# Shaping a nanobody against CEMIP

The starting design is a nanobody with no reliably modelled position on its target, a domain of human CEMIP (UniProt Q8WUJ3). All structures and binding outcomes here are predicted, not measured.

Target sequence: NDFAYIEVDGKKYPSSEDGIQVVVIDGNQGRVVSHTSFRNSILQGIPWQLFNYVATIPDNSIVLMASKGRYVSRGPWTRVLEKLGADRGLKLKEQMAFVGFKGSFRPIWVTLDTEDHKAKIFQVVPIPVVKKKKL

Starting nanobody: QVQLVESGGGLVQPGGSLRLSCAASGFTFSSYDMTWVRQAPGKGPEWIAYIYSGGDTMRDDSTKGRFTISRDNAKNTLYLQMTSLKPEDTALYYCARGLSEWSPFDYRGPGTQVTVSS

This is the structural model for those sequences.
Amino acid sequence: NDFAYIEVDGKKYPSSEDGIQVVVIDGNQGRVVSHTSFRNSILQGIPWQLFNYVATIPDNSIVLMASKGRYVSRGPWTRVLEKLGADRGLKLKEQMAFVGFKGSFRPIWVTLDTEDHKAKIFQVVPIPVVKKKKL
Amino acid sequence: QVQLVESGGGLVQPGGSLRLSCAASGFTFSSYDMTWVRQAPGKGPEWIAYIYSGGDTMRDDSTKGRFTISRDNAKNTLYLQMTSLKPEDTALYYCARGLSEWSPFDYRGPGTQVTVSS
């Protein structure tokens, strides 16, 4: 829980701060288009920056998230996960890993793993191969 | 014109109870998530509880069992039932309308003061 990264097609995107790391992948080409982090202080307060960032993600994007360290496991920011395909009313533990999708439908590969110690997802997405964070 | 008006605050002894109300008007209350937020002097805002338009609530581990959020869509009213109050619960409490979209809230009321003191 003191180290986290997201890996896509062999390239790692390491976490530099506690909180939530977000990697966005273009669903048409499978290319990583952004990597952004949100510190615990943002998630504890009014998480407008997180909501606004996700609102600007283009449709047909694969969205990867991974927690690190002093991650906040509650609050309304988790509604972001629902908008990316997670189950409604979900309960997060100390750590989370998430593979989601911004779009009008929910692909079967949308996945959430949440655990007290370490959350981990390995996933292949149909267009092109997308690989996930390891926490 | 969206309006949210909180009431029910006041001075209460430790261990006491209060029920806060938030009267909503100017929008279709039943279609929106709602939340309670508090802000103590010298601190940033703190989320207390969240209720979806469908009635499900988000759990607050730090206040589990003491604070309960609820809504009455027929009366356009949001509630916060507080029990076993402690001095650290002293704060300005306000309700806010959560969006069904990509924002945690877009309107809030002026708040009602809760003071827990002997």
């Amino acid at each position: 829980n003191d180290f986290a990264y997201i890996e896509v097609d062999g390239k790692k995107y390491p976490s530099s701060e506690d909180g939530i790391q977000v990697v966005v992948i273009d669903g048409n080409q499978g290319r990583v288009v952004s990597h952004t982090s949100f510190r615990n202080s943002i998630l504890q307060g009014i998480p407008w920056q997180l909501f606004n960032y996700v609102a600007t993600i283009p449709d047909n994007s694969i969205v990867l998230m991974a927690s690190k360290g002093r991650y906040v496991s509650r609050g309304p920011w988790t509604r972001v996960l629902e908008k990316l395909g997670a189950d409604r009313g979900l309960k997060l533990k100390e750590q989370m890993a998430f593979v989601g999708f911004k779009g009008s439908f929910r692909p079967i590969w949308v996945t959430l793993d949440t655990e007290d110690h370490k959350a981990k997802i390995f996933q292949v997405v149909p267009i092109p191969v997308v690989k996930k964070k390891k926490l | 014109q969206v309006q949210l008006v909180e009431s029910g605050g006041g001075l209460v002894q430790p261990g006491g109870s209060l029920r806060l109300s938030c009267a909503a008007s100017g929008f279709t209350f039943s279609s929106y998530d709602m939340t309670w937020v508090r802000q103590a002097p010298g601190k940033g805002p703190e989320w207390i509880a969240y209720i979806y338009s469908g009635g499900d609530t988000m759990r607050d581990d730090s206040t589990k069992g003491r604070f309960t959020i609820s809504r009455d869509n027929a009366k356009n009213t949001l509630y916060l039932q507080m029990t076993s109050l402690k001095p650290e619960d002293t704060a300005l409490y306000y309700c806010a309308r959560g969006l069904s979209e990509w924002s945690p809230f877009d309107y809030r009321g002026p708040g009602t003061q809760v003071t827990v003191s002997s």

Numbering runs sequentially along each chain, and substitutions are always in the binder.

## Candidate 1

Changing CDR3 by G to D at position 98, L to F at 99 and S to G at 103 improves predicted binding: agree or disagree?

Disagree; it fares as poorly as the start, which remains the current lead. Neither settles into a dependable pose, so no contacts can be compared.

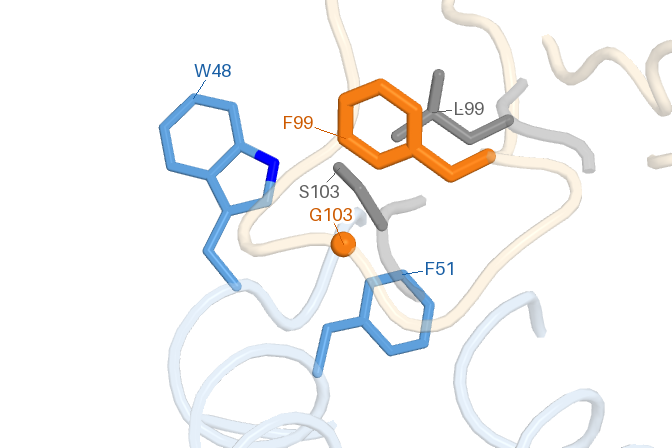
L to F at 99 and S to G at 103 appear with target W48 and F51 (old side chains gray, new orange, target blue). These views use one predicted model apiece and draw its polar contacts as dashes; the text counts only contacts that most of the models share.

## Candidate 2

Is S to D at position 100, in CDR3, predicted to help, hurt or be neutral?

Neutral. The added negative charge leaves the nanobody without a convincing placement, and the start is kept.

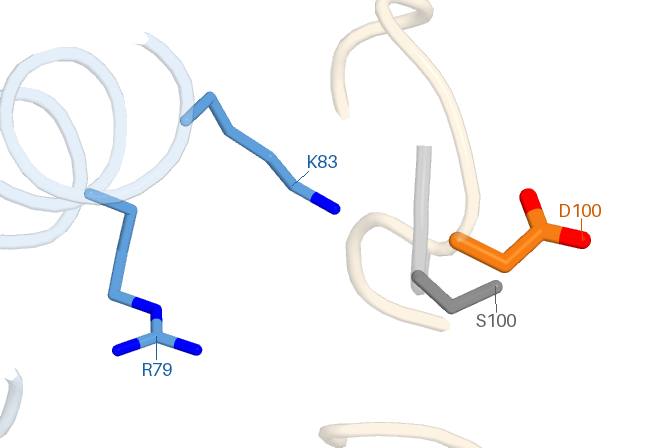
S to D at 100 appears with target R79 and K83.

## Candidate 3

Can L to F at position 99, S to D at 103 and P to A at 104 make a candidate expected to out-bind the start?

Yes, by a wide margin, and it becomes the current lead. A clear pose emerges, with binder F99 against target F51, R79 and V80. Binder D103 finds no stable partner, and A104 grazes target N52. An aromatic ring plausibly suits this largely nonpolar patch, but F99 was also in the first candidate, so credit goes to the combination.

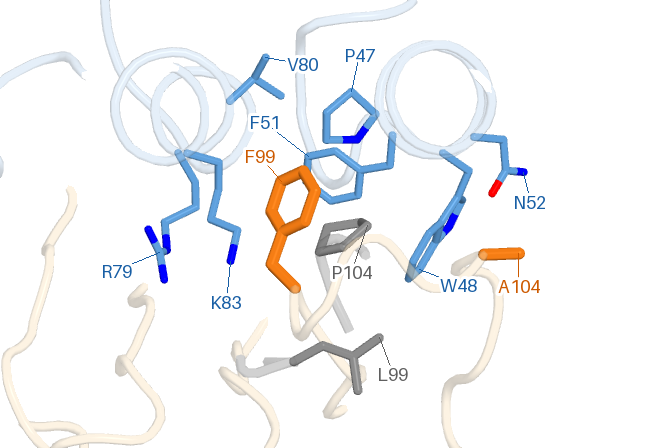
L to F at 99 and P to A at 104 appear with target residues including F51, N52, R79 and V80.

## Candidate 4

Plainly, do D to Q at position 33, Y to E at 52, M to T at 58 and W to Q at 102 help or harm predicted binding?

They harm it greatly, and no reliable pose survives. In the lead, CDR1's D33 forms a salt bridge with target R79. CDR2's Y52 lies against target R79, E82 and R88, hydrogen-bonding to E82, while binder M58 meets target G75. CDR3's W102 covers a target patch including V54, A55 and K83. Glutamine cannot keep the salt bridge, and glutamate may repel target E82, though neither effect is isolated.

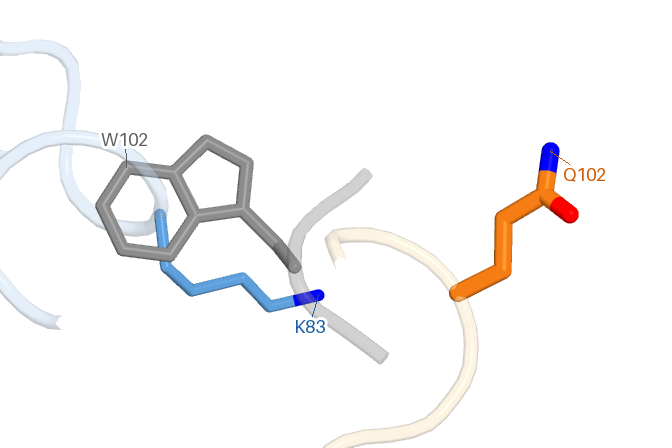
W to Q at 102 appears with target K83, the old binder overlaid on the new pose.

## Candidate 5

F to L at position 99, D to Y at 103 and A to P at 104 give a better predicted binder than the current lead: agree or disagree?

Disagree; it is predicted to bind worse. Binder L99 keeps phenylalanine's partners, while Y103 reaches target A55 and P104 meets target F51. However, binder W102 loses target V54, A55 and K83, suggesting that the loop rearranges at a cost.

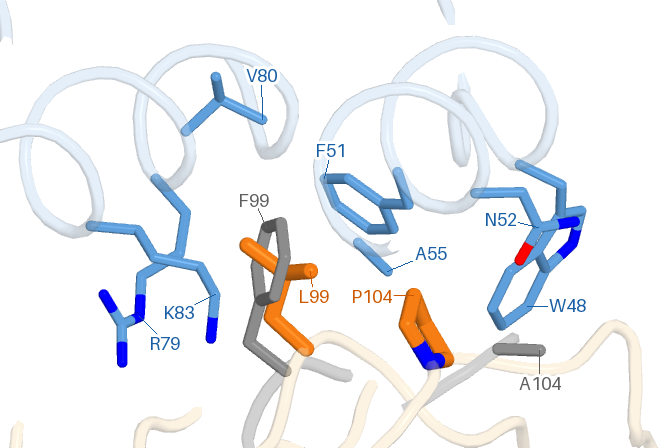
F to L at 99 and A to P at 104 appear with target residues including F51, R79 and V80.

## Candidate 6

How do Y to W at position 50, A to W at 96, W to I at 102 and Y to M at 107 rate: helpful, hurtful or neutral?

They hurt predicted binding. Binder W50 retains target P76 and R79, and W96 adds target F51, but I102 gives up tryptophan's broad packing. Salt bridges from binder D56 and D61 to target R88 and R74 also vanish. These losses seem to outweigh a new bridge from binder D103 to target K83.

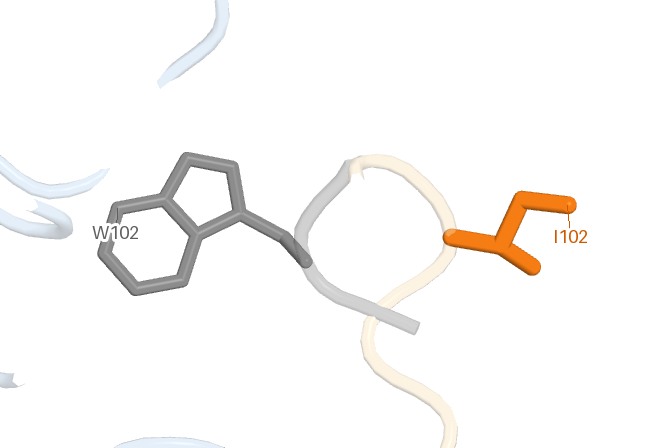
W to I at 102 appears with the old binder overlaid on the new pose and no target residue near enough to draw.

## Candidate 7

With R to E at position 59, D to S at 103 and A to P at 104, can the nanobody out-bind the current lead in the model?

No, it falls slightly short. Binder position 59, in CDR2, keeps its hydrogen bond to target R74, plausibly because a backbone bond can tolerate charge reversal. Binder S103 stays unengaged and P104 only brushes target N52 and A55, so the contacts leave the dip unexplained.

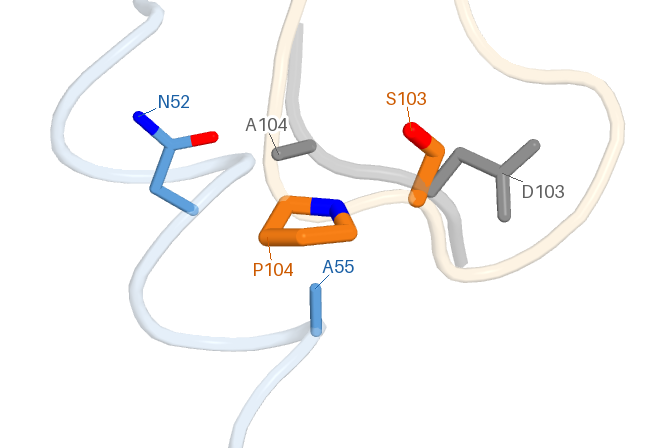
A to P at 104 and D to S at 103 appear with target N52 and A55.

## Candidate 8

Is predicted binding helped or harmed by S to D at position 31, S to D at 53, G to S at 54 and Y to I at 107?

Helped, and this becomes the current lead. In CDR2, previously idle position 53 forms a salt bridge with target R79, and S54 skims target R88. Binder D31 and I107 make little or no contact. Elsewhere, binder Y50 gains target F51 and R97 gains a backbone hydrogen bond to target W48, while binder W102 loses packing. An acid probably suits these arginines, but its contribution is not isolated.

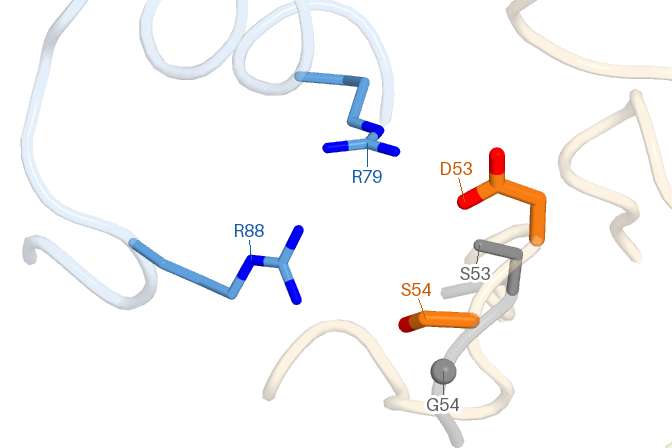
S to D at 53 and G to S at 54 appear with target R79 and R88.

## Candidate 9

A to W at position 104 with F to H at 105 improves predicted binding: agree or disagree?

Disagree; it is about equal, and the lead stands. Binder position 104 trades target F51 and N52 for the nonpolar I46, W48 and F51. Position 105 loses its backbone hydrogen bond to target W48, and binder D53 loses its salt bridge, perhaps cancelling the extra packing.

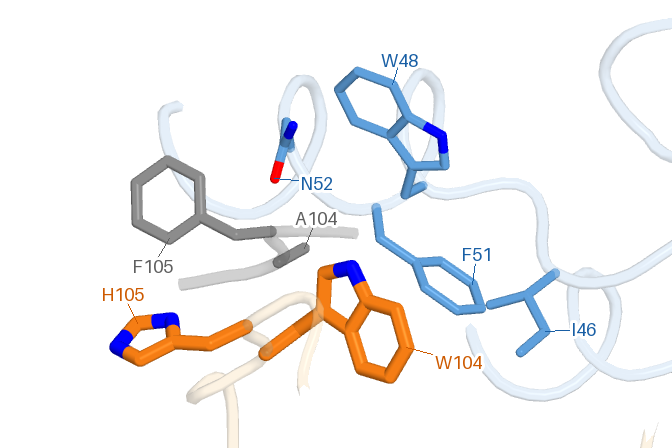
A to W at 104 and F to H at 105 appear with target I46, W48, F51 and N52.

## Candidate 10

Do D to S at position 103, A to L at 104 and I to Y at 107 help, hurt or make no difference?

They hurt predicted binding. Although larger than alanine, binder L104 loses target F51 and keeps only N52. Neither S103 nor Y107 of the binder holds a contact, its D53 loses target R79, and its A96 leaves target W48. The combination may shift how the nanobody sits.

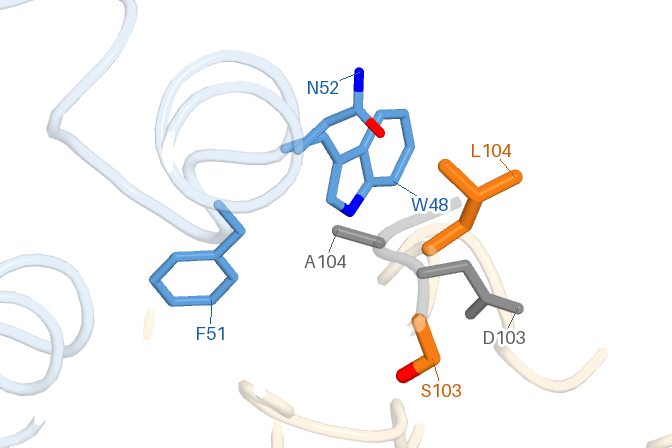
A to L at 104 and D to S at 103 appear with target W48, F51 and N52.

## Candidate 11

Can F to W at position 99, A to Y at 104 and I to V at 107 beat the current lead's predicted binding?

No, they tie and are not kept. Binder W99 occupies much the same patch, gaining target A55 but losing V80. Binder Y104 gives up alanine's contacts, V107 still only grazes target W48, and binder D53 loses its salt bridge. New packing elsewhere may compensate.

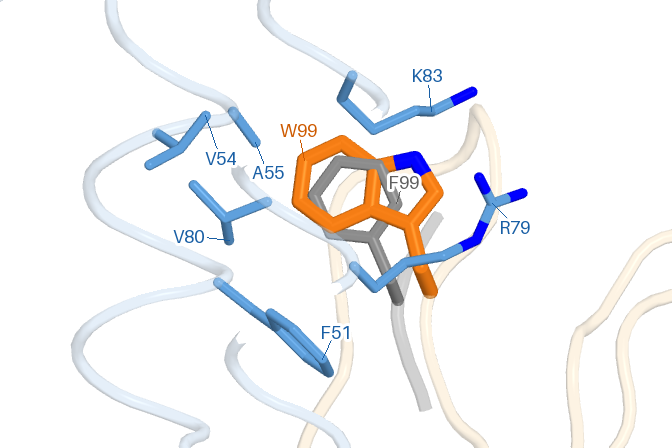
F to W at 99 appears with target F51, V54, A55, R79, V80 and K83.

## Candidate 12

Put simply, do T to I at position 35, D to S at 103 and I to V at 107 help or harm predicted binding?

Neither, really, so the lead is unchanged. CDR1's I35 rests on target I46 as threonine does, suggesting that either branched side chain fits. Binder S103 and V107 make only glancing contacts.

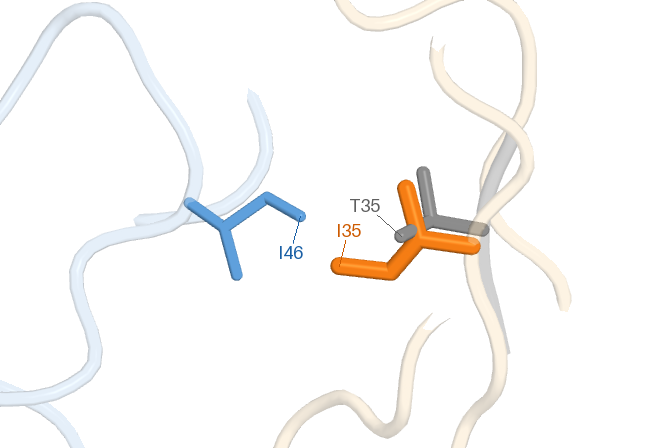
T to I at 35 appears with target I46.

## Candidate 13

W to K at position 102, D to Y at 103, F to H at 105 and I to Y at 107 make a better predicted binder: agree or disagree?

Agree, and it becomes the current lead. The contacts offer little explanation: none of these CDR3 residues engages firmly, and position 105 loses its backbone bond to target W48. Binder W102 had already disengaged, which may make it replaceable. Elsewhere, binder D56 adds packing against target R88, and binder E101 switches its salt bridge from target K83 to target K102.

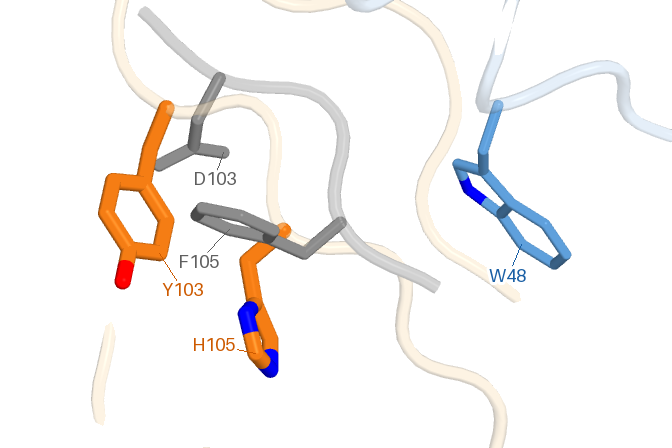
D to Y at 103 and F to H at 105 appear with target W48.

## Candidate 14

In CDR2, are Y to S at position 50 and D to W at 56 helpful, hurtful or neutral?

They hurt predicted binding severely, leaving no trustworthy pose. The lead's Y50 lies against target F51, P76 and R79, and its D56 forms a salt bridge with target R88. Serine lacks the ring and tryptophan lacks the charge; either loss, or both, could be responsible.

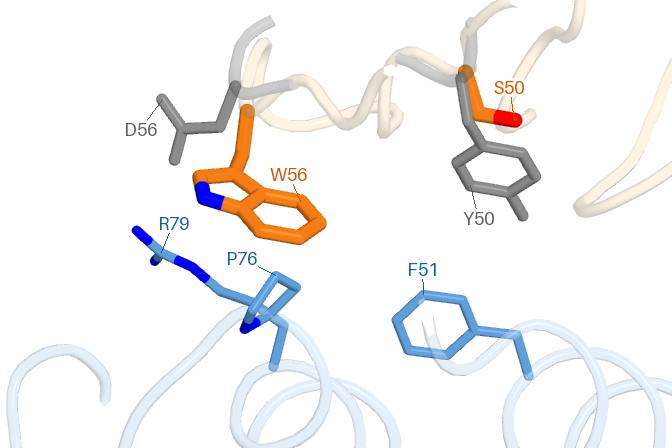
D to W at 56 and Y to S at 50 appear with target F51, P76 and R79, the old binder overlaid on the new pose.

## Candidate 15

Can Y to S at position 103 alone lift predicted binding above the current lead's?

No, it ties, and tyrosine stays. Serine hydrogen-bonds to target N52 where tyrosine has no lasting partner, but binder D56 loses its salt bridge and binder A96 and R97 release target W48. The ring appears dispensable here.

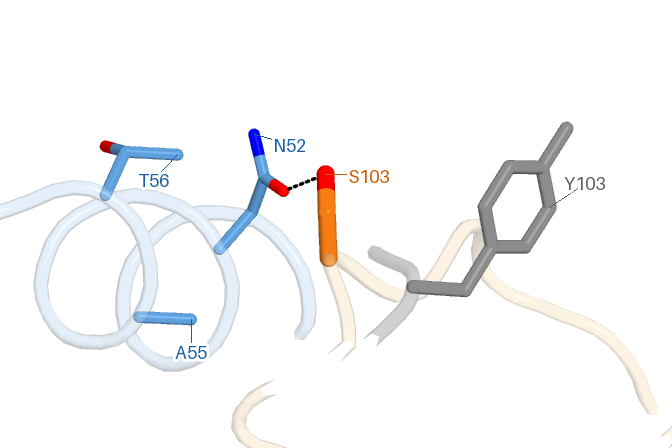
Y to S at 103 appears with target N52, A55 and T56.

## Candidate 16

Plainly, do F to W at position 99 and A to Y at 104 help or harm predicted binding?

They help slightly and are kept. Binder W99 meets the same residues as phenylalanine, while Y104 retains the backbone hydrogen bond to target N52 and adds packing against target W48. Binder E101 returns to target K83. The same pair only tied in candidate 11, so its value probably depends on the surrounding loop.

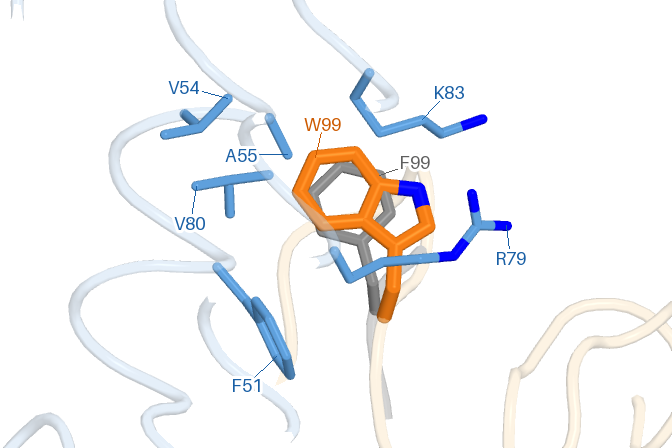
F to W at 99 appears with target F51, V54, A55, R79, V80 and K83.

## What the target wants

Candidate 16 is the best design overall, building on candidates 3, 8 and 13. It is predicted to bind far better than the start, with moderate confidence in its interface.

Final nanobody: QVQLVESGGGLVQPGGSLRLSCAASGFTFSDYDMTWVRQAPGKGPEWIAYIYDSGDTMRDDSTKGRFTISRDNAKNTLYLQMTSLKPEDTALYYCARGWSEKYYHDYRGPGTQVTVSS

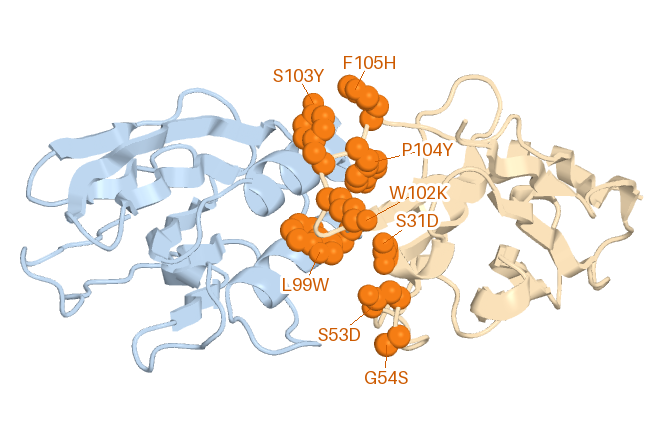
The final complex shows the target in pale blue and the binder in pale orange, with side chains that differ from the start as orange spheres.

The predictions favor an aromatic residue, F or W, at binder position 99, against the target's helical patch of F51, V54, A55, R79, V80 and K83. Binder Y104 and D106 meet target W48, while the branched T35 and V37 cover target I46. Large binder side chains W47, Y50 and M58 gather at target P76, and binder Y52 offers both a ring and a hydrogen bond to target E82.

Around this packing, the predictions favor acids facing the target's positive charges: binder D33, D56, D60 and E101 pair with target R79, R88, R74 and K83, respectively. Binder position 103 accepts Y or S, and position 102 need not stay aromatic once it disengages.

Above all, the predictions argue against stripping the acids at binder positions 33 and 56 or the tyrosines at 50 and 52: both candidates that remove an acid and a tyrosine from this set lose their pose. Extra bulk at 104 is no dependable gain and is best judged with the rest of CDR3.